Shaping a nanobody against excinuclease ABC subunit C

The target is excinuclease ABC subunit C from Cytophagales, a protein of bacterial DNA repair, and the chain used here may be a single domain of it.

Target sequence: MDTFTVYILYSPTIDKFYIGYTSNIEQRLHFHNDSDKNKIWTKRGQPWEVFFTIQGLHKSQALKIEKYIKRMKSKKHIQELPNNPKSVEELKVKFR

Starting nanobody: QVQLQESGGGLVMTGGSLRLSCAVSGRTVKIYAMAWFRQAPGKEREFVSGMGASPKFTYSADSVKDRFTISRDKTKNTVYLQMNSLKPEDTAVYYCAADTKGTGSTKVREETYNYWGQGTQVTVSS

Here is the predicted structure of the unmutated complex.
Amino acid sequence: MDTFTVYILYSPTIDKFYIGYTSNIEQRLHFHNDSDKNKIWTKRGQPWEVFFTIQGLHKSQALKIEKYIKRMKSKKHIQELPNNPKSVEELKVKFR
Amino acid sequence: QVQLQESGGGLVMTGGSLRLSCAVSGRTVKIYAMAWFRQAPGKEREFVSGMGASPKFTYSADSVKDRFTISRDKTKNTVYLQMNSLKPEDTAVYYCAADTKGTGSTKVREETYNYWGQGTQVTVSS
């Protein structure tokens, strides 16, 4: 039931973050790094590394959290997420 | 497998500096994060400073962020903790830790790290 993950990938190649959500993080990472079906700019960023994940989410919760992080458009805020587990729990509660 | 060995601990006066080293060996797998934790007698082990897969992303506990700096020498597979302006409350065993799971977990919790060194004692005297 609660099997969705919001994920943040980092590309050292182009120095960019990618934010998405998925029910299968292992397959999604493989897609970003090996698929010819990627968007052009995500191909240029290969290899993508997992930077941060928020797991155990409902689908609607994951969608809302993903949109929230995308709207920030702040590299600095995204960079601090791994150092701030209380902020992450607050997001999970806010968008439950 | 990954093996971590700390060095550089010792006795230092208040206001002094030390540089801890963590040598990483026995690996062909990617390390997604490295961190320093410390444990003072009678206290729980606490996060000190950490670094993601890219050395660009560093994190520090508030109590040390203006005094301690984590860095990496890629050619020596070594992570450092430069500790300046040391205080008696910094007295602890300092541990190096590594995350090879790469699940994107928080960097400040022990559970993120699956490899640990034996620790090095730092003692700060007045």

The site combines strand residues, including Y10, F17 and E49 through T53, with a largely helical stretch from Q79 to V88. The nanobody, or binder, meets it through CDR2 and CDR3, and numbering runs sequentially along each chain. All structures and binding outcomes here come from computation, not experiment. Each variant is built from and compared with the current lead, initially the starting nanobody.

Problem: What do F57→L and Y59→R in CDR2 do?

Solution: They are predicted to diminish binding sharply. Binder F57 lies against target Y10, F17, F51 and Q79, while Y59 hydrogen-bonds to the Q79 backbone and touches P82 and N83. The variant has no reliable pose, perhaps because two rings leave this mostly uncharged surface together.

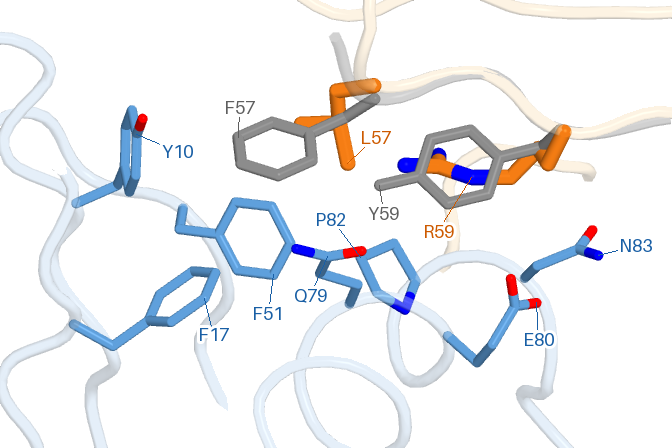
F57→L and Y59→R overlaid on the earlier pose near target Y10, F51 and Q79, with old side chains gray, new ones orange and target residues blue. Throughout, dashed lines are the polar contacts of just the one model drawn; the description keeps to bonds found in a majority of the models.

Problem: How do T103→S, T106→Y and K107→D in CDR3 fare?

Solution: The result is a large predicted loss. The original residues hydrogen-bond to target T53 (from 103) and the P82 backbone (from 106 and 107). The variant cannot be placed with confidence, so no single change can be blamed.

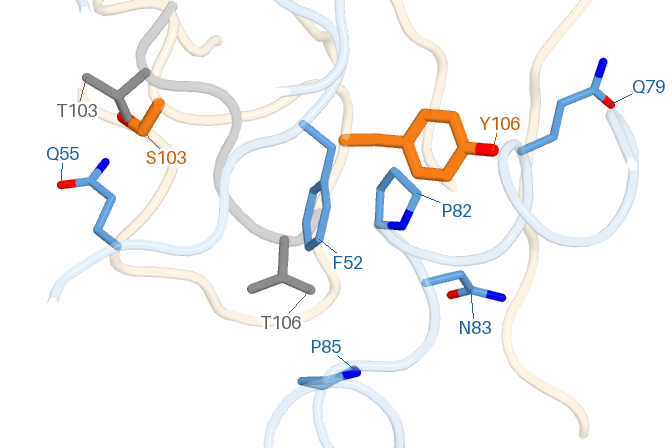
T106→Y and T103→S overlaid on the earlier pose near target F52, P82 and P85.

Problem: What about T103→S and T106→Y with S105→G, also in CDR3?

Solution: This set is predicted to boost binding and becomes the current lead. Binder Y106 trades threonine's hydrogen bond for packing against target F52, P82, P85 and V88, a nonpolar patch suited to a ring. S103 keeps the backbone bond to T53, and G105 only grazes F52 and P82. Glycine may help the loop seat the tyrosine, though neither is tested alone.

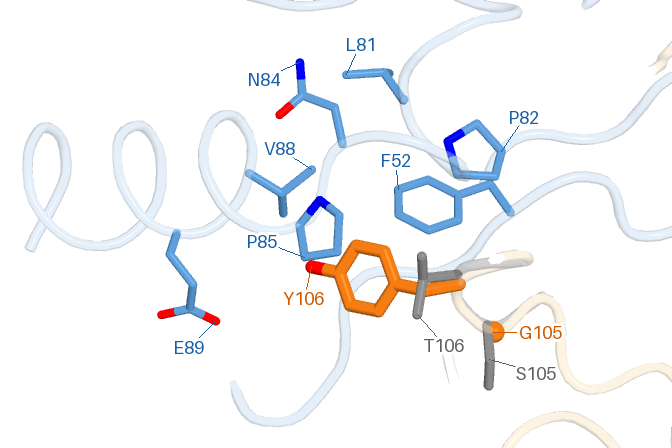
T106→Y and S105→G beside target F52, P82, P85 and V88.

Problem: What follows from F57→L in CDR2 with K107→D and R109→Y in CDR3?

Solution: They are predicted to destabilize the complex severely. In the current lead, binder F57 covers the target's aromatic cluster, K107 bonds backbone to backbone with P82, and R109 rests on P85. No dependable pose emerges, leaving the cause open.

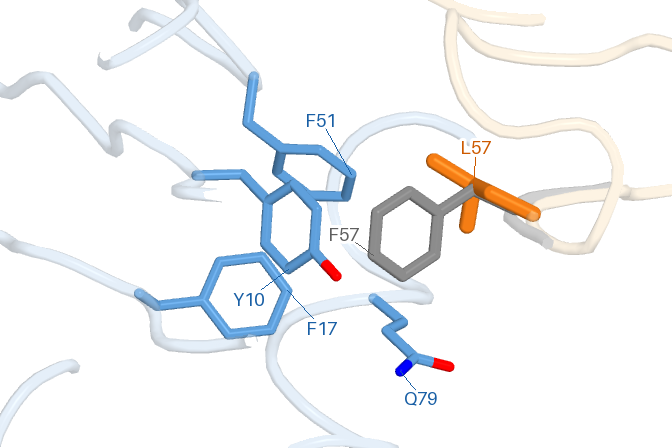
F57→L overlaid on the earlier pose near target Y10, F17, F51 and Q79.

Problem: How does the binder take A53→P in CDR2 with G104→N and Y106→D in CDR3?

Solution: Predicted binding falls steeply, and the pose is uncertain. Binder A53 only brushes target E49, but G104 forms backbone hydrogen bonds with T53, and Y106 covers the nonpolar patch. Aspartate is probably a poor substitute there, since burying a charge is costly.

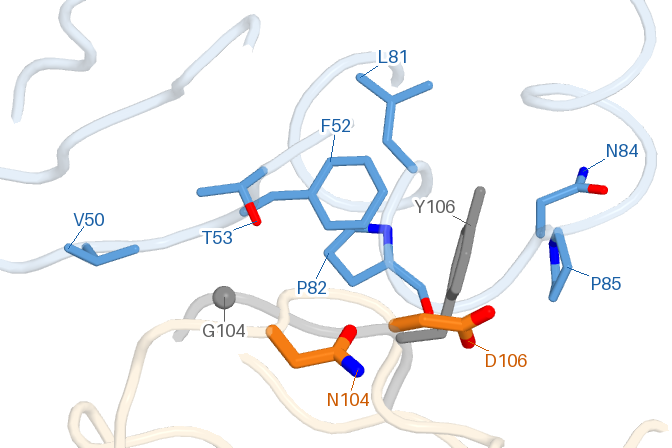
Y106→D and G104→N overlaid on the earlier pose near target F52, T53 and P82.

Problem: What is the effect of G52→R in CDR2 with R109→Y in CDR3?

Solution: Predicted binding is essentially unchanged, so the current lead stays. Binder R52 reaches target F51, which glycine did not, and Y109 takes over the contact with P85. Binder P55 gains Y10, F51 and Q79, but F57 loses Y10 and F17, and K56 loses its salt bridge to D15. These shifts may cancel.

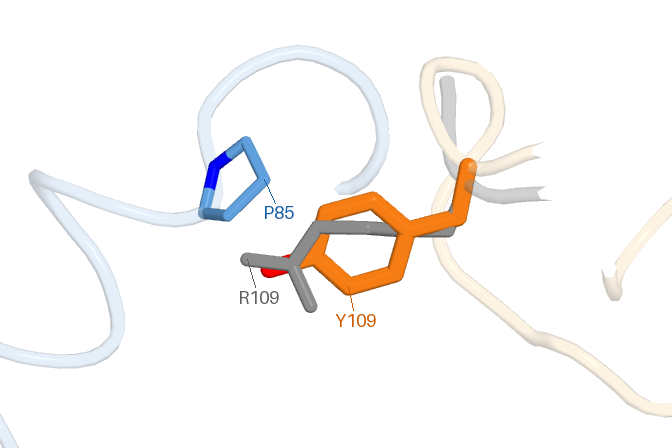
R109→Y beside target P85.

Problem: What do F57→Y and Y59→Q in CDR2 do alongside G102→V in CDR3?

Solution: A large loss is predicted, with no trustworthy pose. The changes add a hydroxyl by the target's aromatic cluster, remove the ring beside P82 and N83, and enlarge a glycine that skims V50. Any of these could be responsible.

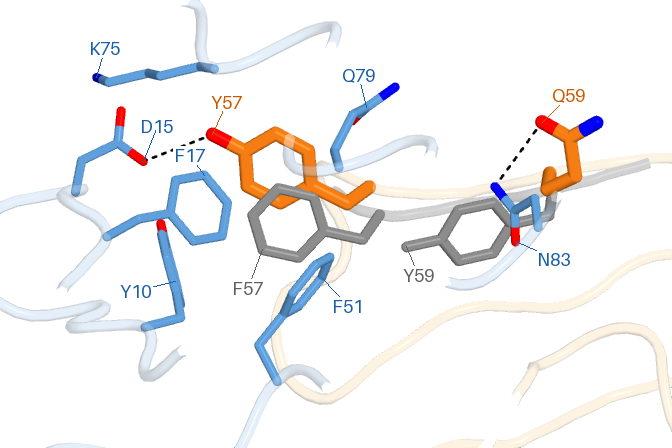
F57→Y and Y59→Q near target Y10, F17, F51 and Q79.

Problem: What happens when G52→R and R109→Y come with K107→D?

Solution: The trio is predicted to stabilize the complex, and all three carry forward. Binder R52 hydrogen-bonds to the target's F51 backbone and lies against F51 and P82, while Y109 rests on P85. Binder P55 again displaces F57 from Y10, now also taking F17, and the K56 salt bridge goes. Only K107→D separates this from the neutral pair, so it makes the difference in this setting. Its backbone bond to P82 is unchanged, suggesting an indirect effect, perhaps a negative charge that helps position R52.

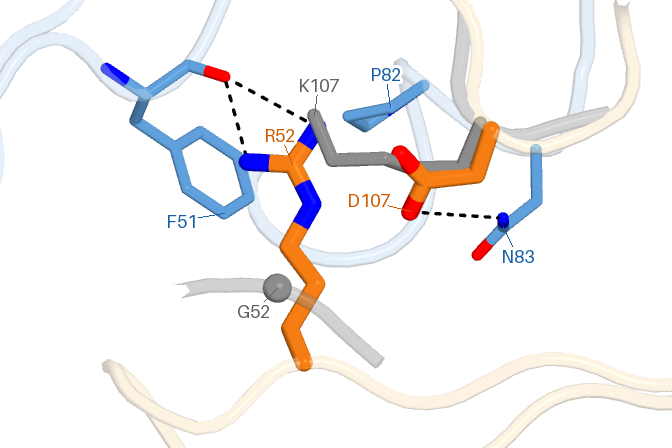
K107→D and G52→R beside target F51, P82 and N83.

Problem: How do R52→G in CDR2 and D107→W in CDR3 compare?

Solution: They bring a predicted loss. Binder W107 keeps the backbone bond and spreads over target F51, P82 and N83, but R52's contacts vanish. K56 and F57 recover their old partners, while S54 loses its hydrogen bond to E49 and P55 leaves Y10 and F17. The bulky ring apparently cannot replace the arginine and aspartate.

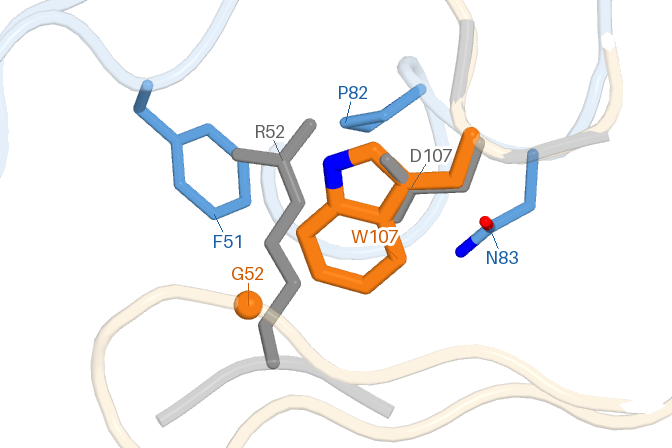
D107→W and R52→G beside target F51, P82 and N83.

Problem: What comes of Y59→F in CDR2 with G104→E and Y106→Q in CDR3?

Solution: They are predicted to diminish binding greatly, and no clear pose forms. Binder Y59, now touching just target N83, loses its hydroxyl. Likelier causes are a charge where G104 bonds to T53 and a polar amide replacing the ring on the nonpolar patch.

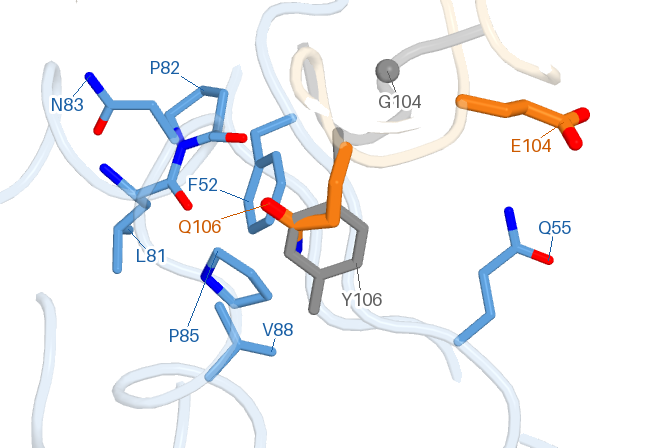
Y106→Q and G104→E near target F52, P82, P85 and V88.

Problem: What if CDR3 receives G102→Y and G105→I?

Solution: The predicted loss is large. Binder Y102 packs against target V50, which glycine only skimmed, while I105 loses the faint contact with F52 and P82. These contacts do not explain the drop; the loop may need glycine's flexibility.

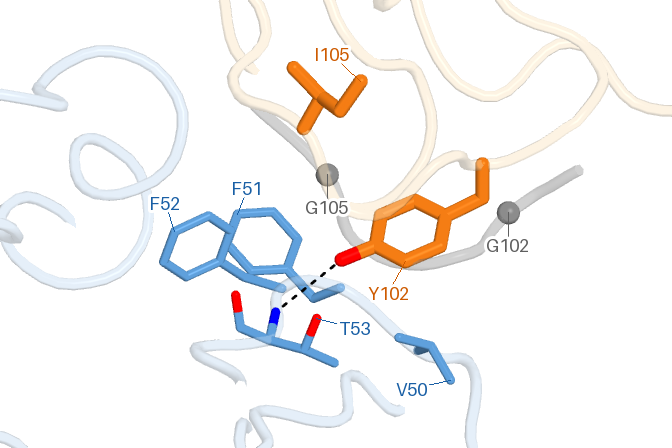
G102→Y and G105→I near target V50, F52 and T53.

Problem: How do R52→G and K56→R in CDR2 fare with G104→E in CDR3?

Solution: They are predicted to destabilize the complex strongly, leaving its pose unresolved. Binder K56 has no steady partner to lose, so removing R52's hold on target F51 and adding a charge beside T53 are the more plausible causes.

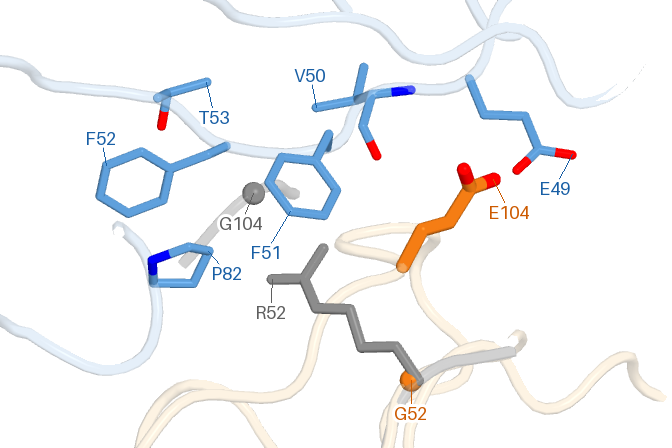
G104→E and R52→G overlaid on the earlier pose near target F51, T53 and P82.

Problem: What do G102→A and G104→Y do in CDR3?

Solution: Binding is predicted to diminish. Binder A102 slips away from target V50, while Y104 keeps the backbone bonds to T53 and adds packing on V50 and T53. Extra contact brings no benefit, possibly because the loop's shape favors glycine.

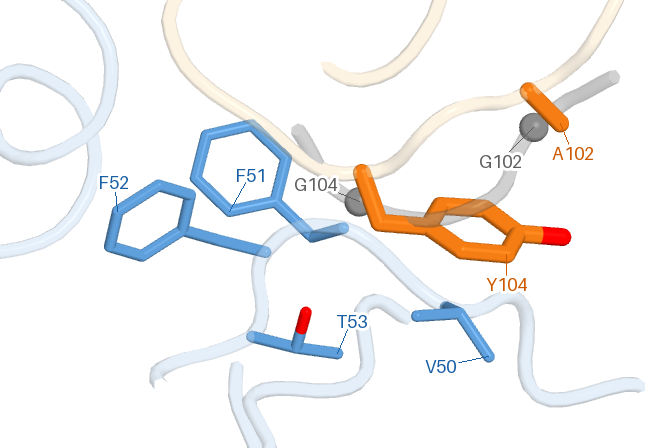
G104→Y and G102→A near target V50 and T53.

Problem: What about K56→T in CDR2 with G104→L and Y109→L in CDR3?

Solution: A steep predicted loss follows. Binder position 56 still has no steady partner, and L104 retains the T53 bonds while packing on target V50 and T53. L109 loses tyrosine's contact with P85, which may compound the cost of replacing glycine.

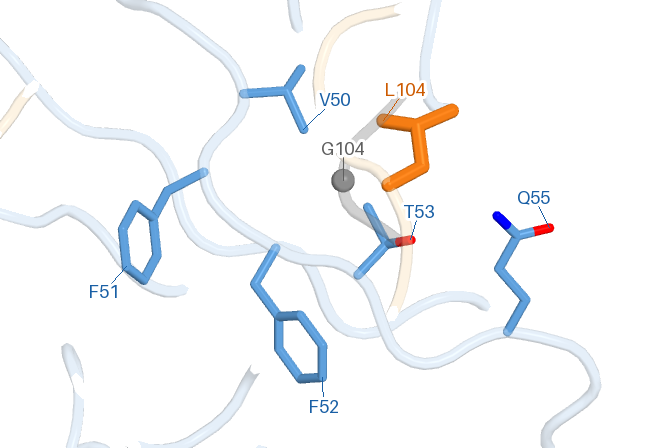
G104→L beside target V50 and T53.

Problem: What results from Y59→F in CDR2 and Y106→D in CDR3?

Solution: The pair is predicted to diminish binding heavily and yields no convincing pose. Phenylalanine retains a ring that could meet target N83, so suspicion falls mainly on aspartate, which is short and charged where Y106 covers F52, P82, P85 and V88.

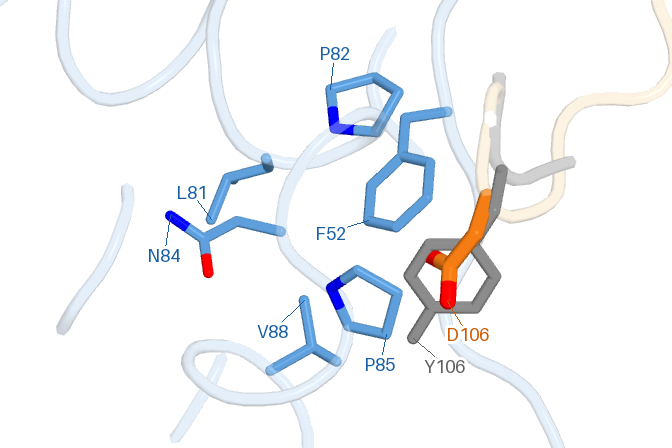
Y106→D overlaid on the earlier pose near target F52, P82, P85 and V88.

Problem: How does S54→G in CDR2 fare with G102→N and S103→D in CDR3?

Solution: The outcome is a predicted loss. Binder position 54 gives up its hydrogen bond to target E49 and most of its contact with Y10. N102 gains packing and a hydrogen bond to V50's backbone, while D103, like serine, only brushes V50 and T53. Binder Y32 and D107 pick up E49 and N83, respectively, but these additions apparently do not compensate.

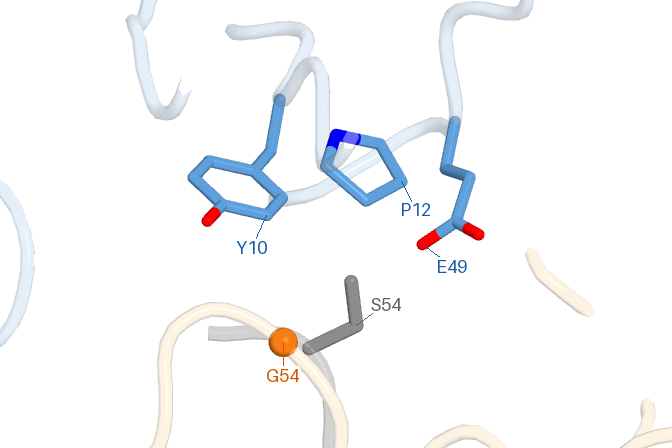
S54→G near target Y10, P12 and E49.

Problem: What do P55→I and F57→L in CDR2 do?

Solution: They give a predicted gain and are kept. Binder I55 packs on target Y10 and F17, no longer reaching F51 and Q79, which L57 covers as phenylalanine did. Binder Y59 regains P82 and its hydrogen bond to the Q79 backbone, and Y32 meets E49, though R52 leaves P82. Leucine may suit 57 now that 55 handles Y10 and F17, unlike in the earlier F57→L variants.

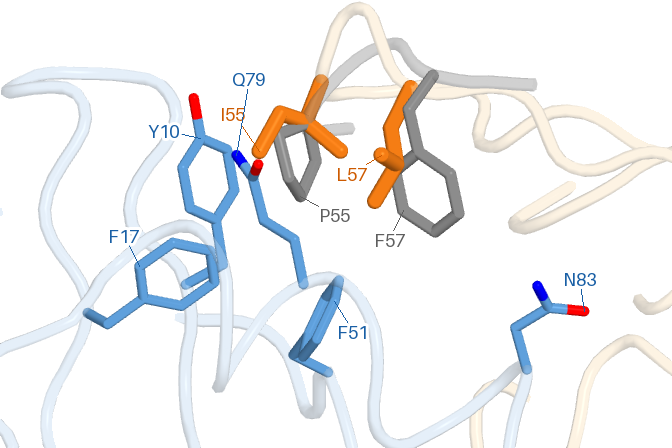
P55→I and F57→L beside target Y10, F17, F51 and Q79.

This last variant is the best overall, with a confidently modelled interface and a large predicted gain over the start. It carries G52→R, P55→I, F57→L, T103→S, S105→G, T106→Y, K107→D and R109→Y.

Final nanobody: QVQLQESGGGLVMTGGSLRLSCAVSGRTVKIYAMAWFRQAPGKEREFVSGMRASIKLTYSADSVKDRFTISRDKTKNTVYLQMNSLKPEDTAVYYCAADTKGSGGYDVYEETYNYWGQGTQVTVSS

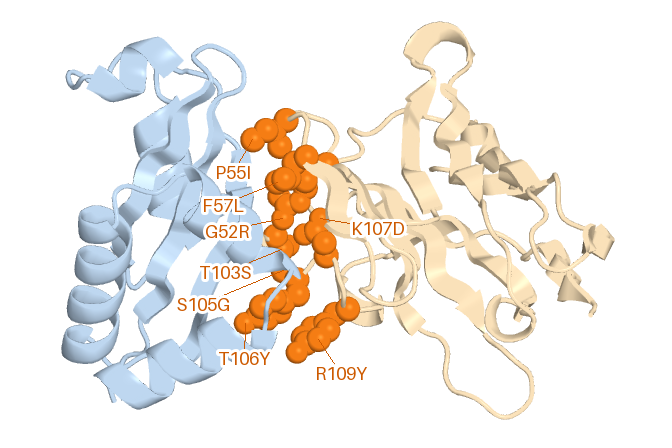
The final complex, with the target pale blue, the binder pale orange and side chains that differ from the start as orange spheres.

The predictions favor nonpolar cover for two target patches: binder I55 and L57 across Y10, F17, F51 and Q79, and an aromatic Y106 on F52, P82, P85 and V88. Binder Y59, V108 and Y109 extend the packing along P82, N83 and P85. They also favor hydrogen bonds to the target's backbone, from R52 to F51, Y59 to Q79 and D107 to P82, with R52 and D107 kept together. Binder S103 and G104 hold T53 through their backbones, while target E49 takes a hydrogen bond from S54 and a salt bridge from K30 in CDR1.

The models argue against aspartate or glutamine at 106, replacing Y59, and enlarging the glycines at 102, 104 and 105, although none of those changes is tested alone. Context matters too, since F57→L, K107→D and R109→Y give a predicted loss as a trio, yet all belong to the best design.